The surface this nanobody covers on a bacterial YdhG-like domain-containing protein is formed by two helical stretches and a short piece of loop, where aliphatic side chains lie among glutamates and other polar residues. All structures and binding changes described here are predictions of a computational model, not experimental observations.

Target sequence: MEIEEFIESFDGNQREVIQIIHNLMIEIPGIDPKIRFKVPFYYRKTWVCYMNPIKGNAVELCFVRAKELDYSKKYLTFGKRVQVGGIMMTKPDKIDLPLIGLIVEEALALDESTPYTFKKKR

Starting nanobody: QVQLVESGGGLVRPGGSLRLSCAASGSGEFIYHMGWYRQAPGKQRELVARIGVAGLTEYADSVKGRFTISRDNAKNAVYLQMNSLKPEDTAVYYCNALVVSYRRESYWGQGTQVTVSS

The two are predicted to dock like this:
Amino acid sequence: MEIEEFIESFDGNQREVIQIIHNLMIEIPGIDPKIRFKVPFYYRKTWVCYMNPIKGNAVELCFVRAKELDYSKKYLTFGKRVQVGGIMMTKPDKIDLPLIGLIVEEALALDESTPYTFKKKR
Amino acid sequence: QVQLVESGGGLVRPGGSLRLSCAASGSGEFIYHMGWYRQAPGKQRELVARIGVAGLTEYADSVKGRFTISRDNAKNAVYLQMNSLKPEDTAVYYCNALVVSYRRESYWGQGTQVTVSS
């Protein structure tokens, strides 16, 4: 399944949110979008983030190393997750694009500094 | 709509320095990346340096260690400090701003000439 096929499988706010975040991610040099576990993952040295459509009307942008984002983790919700944290988006015109950009850049800096061999933590 | 105004070009001898500036104005759109491209006569436009909203940078190999890009988000401005200039740096330098929303739109300045010559 290609990313464009995934986007086209949604309607309304979810489709627009997914499209906006995808447009932001693909402008990053070396970023590689891949469908994994039926959702879009974004990879450069390792896995950086993925989009999780939430039943109903929302999309969560999830960062796989969110616990290590010293500046951004305060903006992310972990819930019961230990290492993954996300930011919830519902309306396309209300997305905080500057904040998303800051979080993504911190995640990319982390990815670059600890390239691809990510230790499991328990 | 974003408008870009460049300044700081000129004539300089080899080994000299110049600082390029570019300010963006317009409708208050979110500018995701800003950067500098250059085009020498008979060549295609090439990336020189790019900087993201939080300061993540990318440089062409030919300018690494000599050029430094920086960004002031409060002023919507981008700067290129160009040190140890060489004749092969001679080109028109273009400011670029990338706006990302449902569409992806690039905006370009009119260019400023940099000439490195004895």

Residues are numbered sequentially along each chain, not by an antibody scheme. At the outset, the binder's CDR1 lies against target L24, E27, L97 and P98. CDR2 follows the target helix around E105, and CDR3 covers the other helix from E16 to E27. Each round alters the working design, meaning the best one so far.

Round 1 makes G52A+A54G in CDR2, and the modelled interaction gets stronger. Binder G52 only grazes target E105, whereas A52 rests against it. Position 54 gives up its packing against target L102 and E105 but keeps its backbone hydrogen bond to E105, and binder Y32 loses a hydrogen bond to the target L24 backbone. Moving a methyl group may let the loop fit the glutamate better, although neither change is tested alone. Both enter the working design.

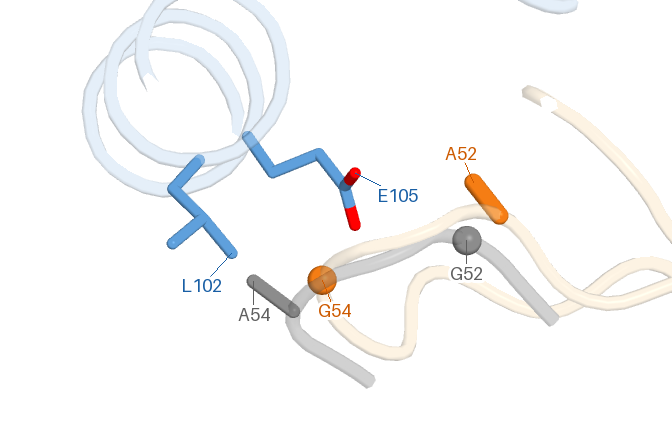
G52A+A54G beside target L102 and E105, with old side chains in gray, new ones in orange and target residues in blue. Dashes in these pictures mark polar contacts in a single prediction; the text counts only contacts that most of the models share.

Round 2 tries F30I+L56M, which is predicted to be very harmful. In the working design, F30 in CDR1 covers target L97 and P98, and L56 in CDR2 lies against target E105 and L108. The variant cannot be placed reliably, so its contacts are unknown. Reshaping two hydrophobic contacts at once may remove too much support, and the pair is dropped.

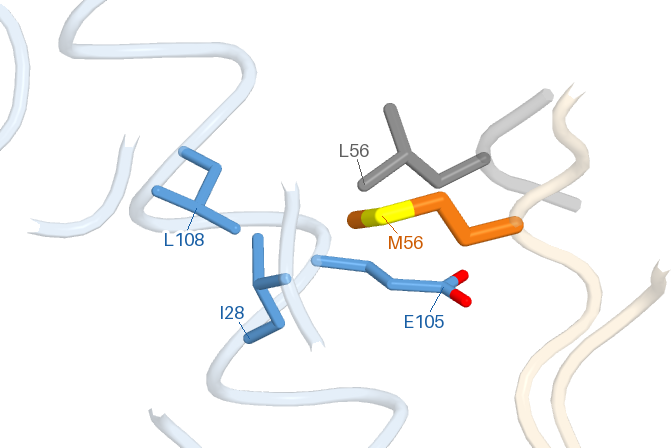
L56M with target I28, E105 and L108.

With Y32M+S101G in round 3, the modelled interaction gets much weaker. M32 in CDR1 retains the tyrosine's contacts with target L24 and E27 and adds I28, while G101 in CDR3 preserves the backbone hydrogen bond to target N23. Binder R50 loses its hydrogen bond to the target E27 backbone. Losing a rigid aromatic ring or loosening CDR3 could be responsible, and neither change is kept.

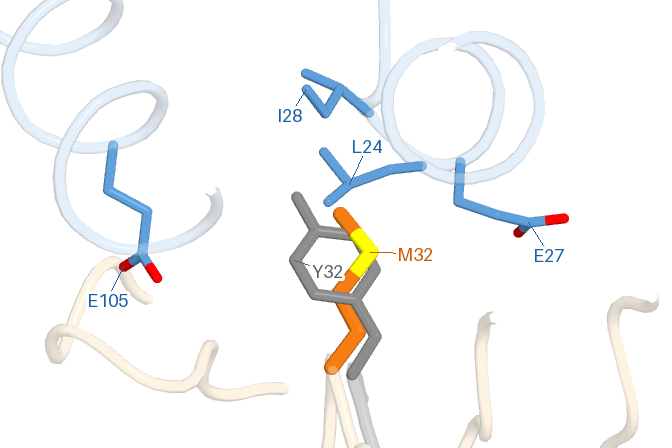
Y32M among target L24, E27, I28 and E105.

Round 4 puts L98V+Y102F in CDR3 and is predicted to be severely damaging. Binder V98 still touches target E27, and F102 keeps the backbone bond to target N23 while gaining contact with E16. Elsewhere, binder Y32 gains contacts with target I28 and E105, and the bond from binder R50 to target E27 disappears. These mixed shifts do not explain so large a decline. The working design stands.

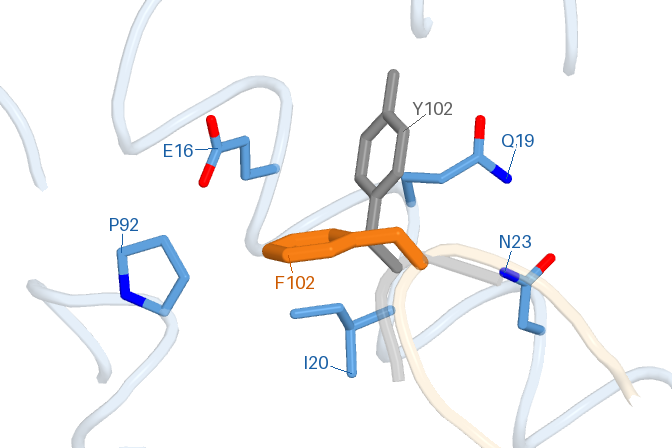
Y102F near target E16, Q19, I20 and N23.

In round 5, the single CDR3 change R104M is predicted to be very harmful. Binder R104 lies along target N23, I26 and E27 and forms a salt bridge with E27. Methionine still reaches N23 and E27 but loses both I26 and the salt bridge. A long, neutral side chain thus appears to be a poor substitute for a positive one beside this glutamate, so arginine stays.

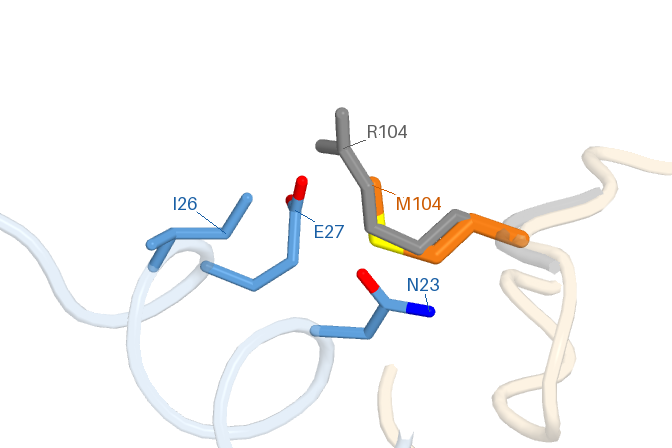
R104M against target N23, I26 and E27.

Round 6 introduces L56F in CDR2, and the modelled interaction gets weaker. Like leucine, phenylalanine touches target E105 and L108 and bonds to E105 through its backbone. The contacts therefore offer no clear cause, though a flat ring may fit this helix surface less well than a branched aliphatic group. Leucine is retained.

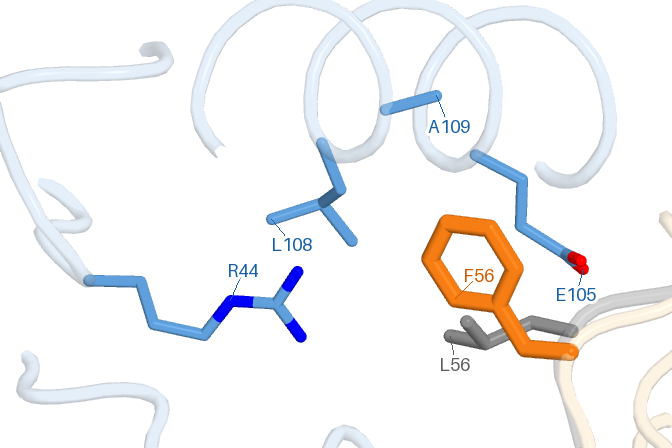
L56F with target R44, E105, L108 and A109.

Round 7 tests L98R in CDR3, which is predicted to be advantageous. Leucine simply rests against target E27, whereas arginine keeps that contact and adds a salt bridge, joining binder R104 at the same glutamate. Binder Y32 gains packing against target I28 and E105 and a hydrogen bond to E105, while binder R50 loses its bond to the E27 backbone. Those secondary shifts also accompany the decline in round 4, so the new charge pair is the likelier source of the gain. L98R is carried forward.

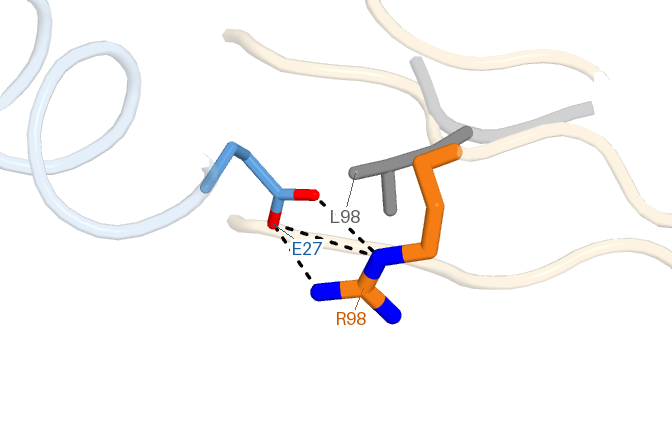
L98R beside target E27.

Y32H+R103P, in round 8, is predicted to be severely damaging. Binder Y32 now contacts target L24, E27, I28 and E105, whereas R103 in CDR3 only brushes target N23. The model yields no dependable arrangement for the variant. Histidine may fill the tyrosine's space poorly, or proline may distort CDR3 next to R104, but the two effects cannot be separated. Both changes are discarded.

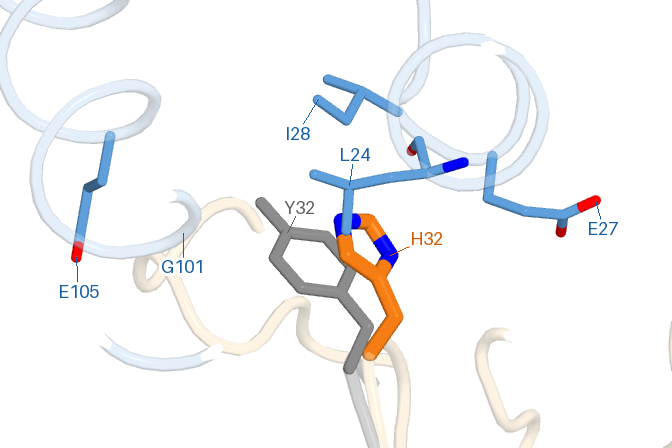
Y32H among target L24, E27, I28, G101 and E105.

Round 9 combines Y32D+G54V, and the modelled interaction gets far weaker. Again there is no trustworthy complex from which to read new contacts. Aspartate would replace the binder's ring with a negative charge near target E27 and E105, and valine could crowd the turn where binder G54 bonds to E105. Either is a plausible cause, and the working design is unchanged.

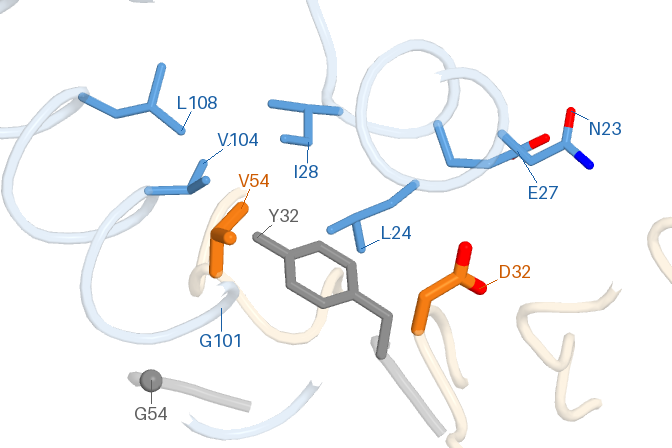
Y32D+G54V with target L24, E27, I28, G101, V104 and L108.

Round 10 takes S101G alone, which is predicted to be harmless but brings no clear gain. The hydrogen bond to target N23 comes from the binder's backbone and survives removal of the side chain. This suggests that the decline in round 3 stems from Y32M, alone or in combination. Serine remains in the working design.

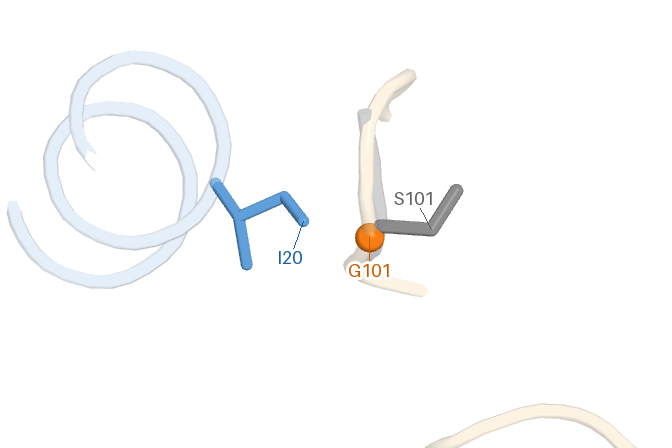
S101G near target I20.

In round 11, Y32W+V53Y is predicted to be helpful. Binder W32 loses the tyrosine's hydrogen bond to target E105 but makes one to the L24 backbone, and it adds target G101 to the contacts with L24, E27, I28 and E105. In CDR2, position 53 trades contact with target G101 for P98 and L102. The larger rings plausibly cover the two helices more completely, though neither can be credited separately. Both join the working design.

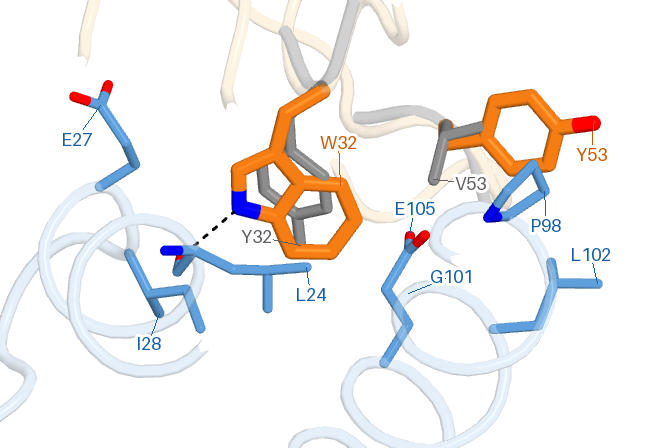
Y32W+V53Y against target L24, E27, I28, P98, G101, L102 and E105.

Round 12 makes V99A+V100I in CDR3, and the modelled interaction stays about the same. Neither valine nor alanine at binder position 99 has a persistent contact with the target. Binder I100 keeps the valine's packing against target N23 and L24 and extends to E27, without evident benefit. The pair is not adopted.

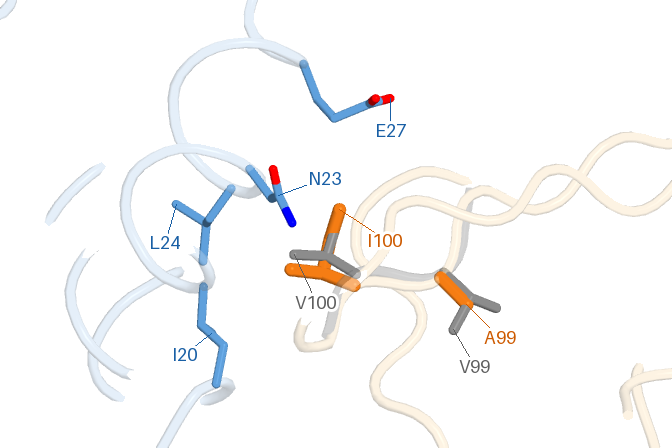
V99A+V100I with target I20, N23, L24 and E27.

Round 13 isolates V100I, which is predicted to be tolerated, with no real improvement. Isoleucine again adds target E27 to the contacts with N23 and L24. The site seems to have room for an extra carbon without needing it, and comparison with round 12 suggests that V99A matters little. Valine stays.

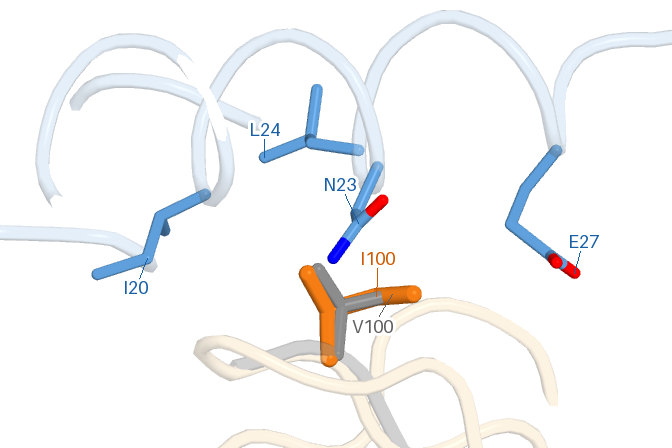
V100I beside target I20, N23, L24 and E27.

V99A+R103Y follows in round 14 and is predicted to be very harmful. Binder position 99 still makes no lasting contact, and Y103, like the arginine, only skims target N23, so the contacts leave the result unexplained. Since V99A appears neutral in round 12, suspicion falls on R103Y, which might alter the loop's shape or remove a useful positive charge near an acidic surface. Neither is kept.

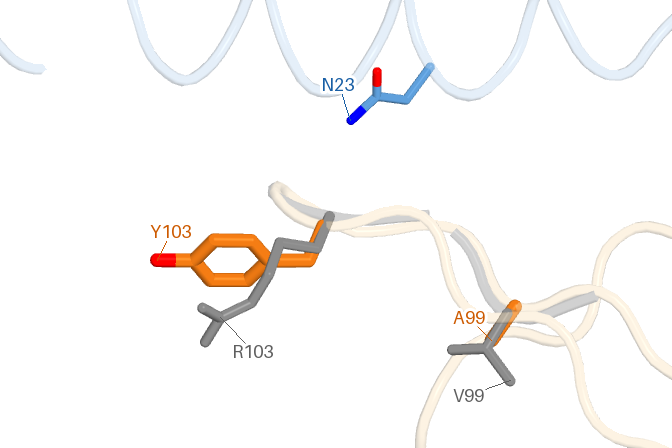
V99A+R103Y with target N23.

Round 15 joins V100I+S101G, leaving the modelled interaction essentially unchanged. Binder I100 reaches target E27 as well as N23 and L24, and binder G101 maintains the backbone bond to N23. Two individually neutral changes remain neutral together, and the working design is left as it is.

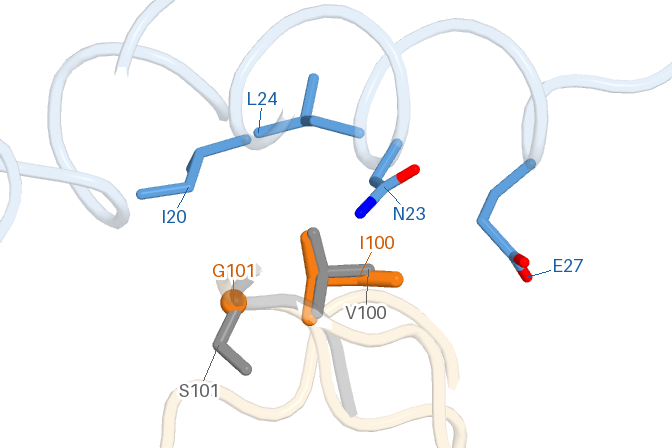
V100I+S101G near target I20, N23, L24 and E27.

Round 16 applies S101N+R104N, which is predicted to be severely damaging. Binder N101 preserves the backbone bond to target N23. N104 still touches N23 but loses target I26 and replaces the salt bridge to E27 with a hydrogen bond, while binder V100 exchanges target N23 for L97. S101N is not tested alone, but the parallel with round 5 suggests that position 104 needs arginine's charge and reach. The pair is rejected.

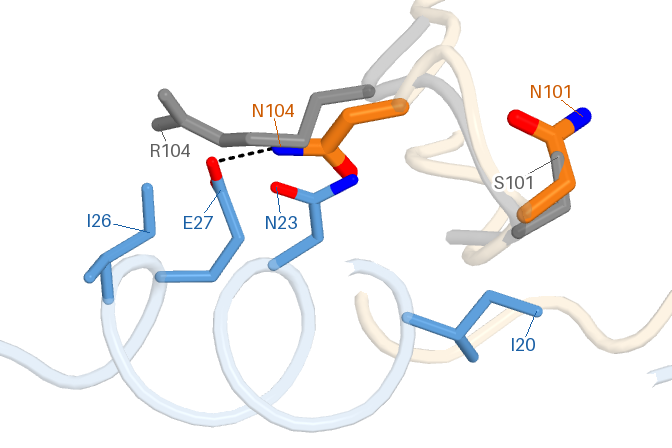
S101N+R104N with target I20, N23, I26 and E27.

With G55H+V100T in round 17, the modelled interaction gets much weaker. Binder H55 keeps the backbone bond to target E105, and T100 still meets target N23 and L24, so no lost contact accounts for the decline. The CDR2 turn may need glycine's conformational freedom, or threonine's hydroxyl may sit poorly against the target leucine. Neither change is taken up.

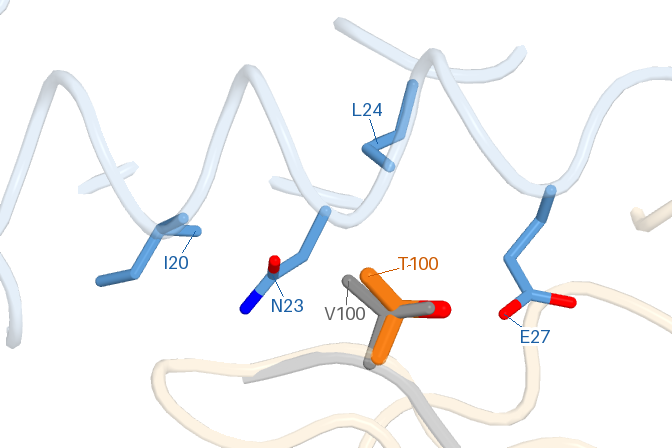
V100T beside target I20, N23, L24 and E27.

The best design overall carries Y32W+G52A+V53Y+A54G+L98R, from rounds 1, 7 and 11. Its modelled interaction is much stronger than that of the starting nanobody, and its interface is predicted with confidence.

Final sequence: QVQLVESGGGLVRPGGSLRLSCAASGSGEFIWHMGWYRQAPGKQRELVARIAYGGLTEYADSVKGRFTISRDNAKNAVYLQMNSLKPEDTAVYYCNARVVSYRRESYWGQGTQVTVSS

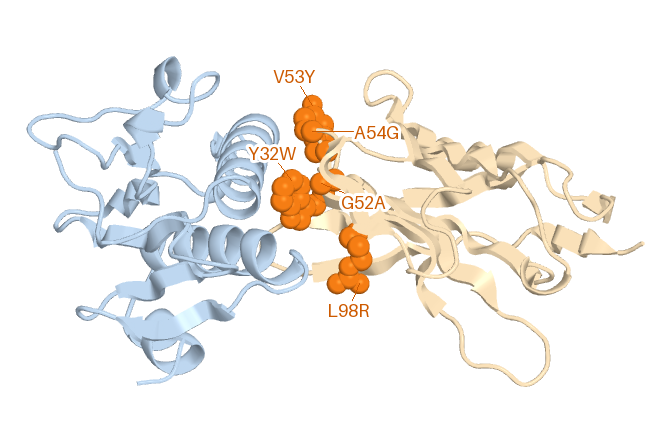
The whole final complex, with the target in pale blue, the binder in pale orange and side chains that differ from the start as orange spheres.

The predictions favor a binder that engages two target glutamates in different ways and covers the nonpolar surface between them. Target E27 is best met by salt bridges from binder R98 and R104, with R50 bonding to its backbone in the final model. Target E105 is held by the backbone of binder residues 54 to 56, where a compact loop with A52, G54, G55 and an aliphatic L56 does best. Aromatic binder side chains cover the helices, with W32 spanning both, Y53 on target P98 and L102, and F30 on target L97 and P98. In CDR3, valine or isoleucine suits position 100, and positions 101 and 102 hold target N23 through their backbones, with serine or glycine serving equally at 101.

The predictions disfavor neutral replacements for binder R104 and phenylalanine at 56. On the less certain evidence of paired changes, they also argue against smaller or acidic side chains at 32, added bulk at 54 or 55, a polar residue at 100, and replacing R103, even though it makes little contact with the target.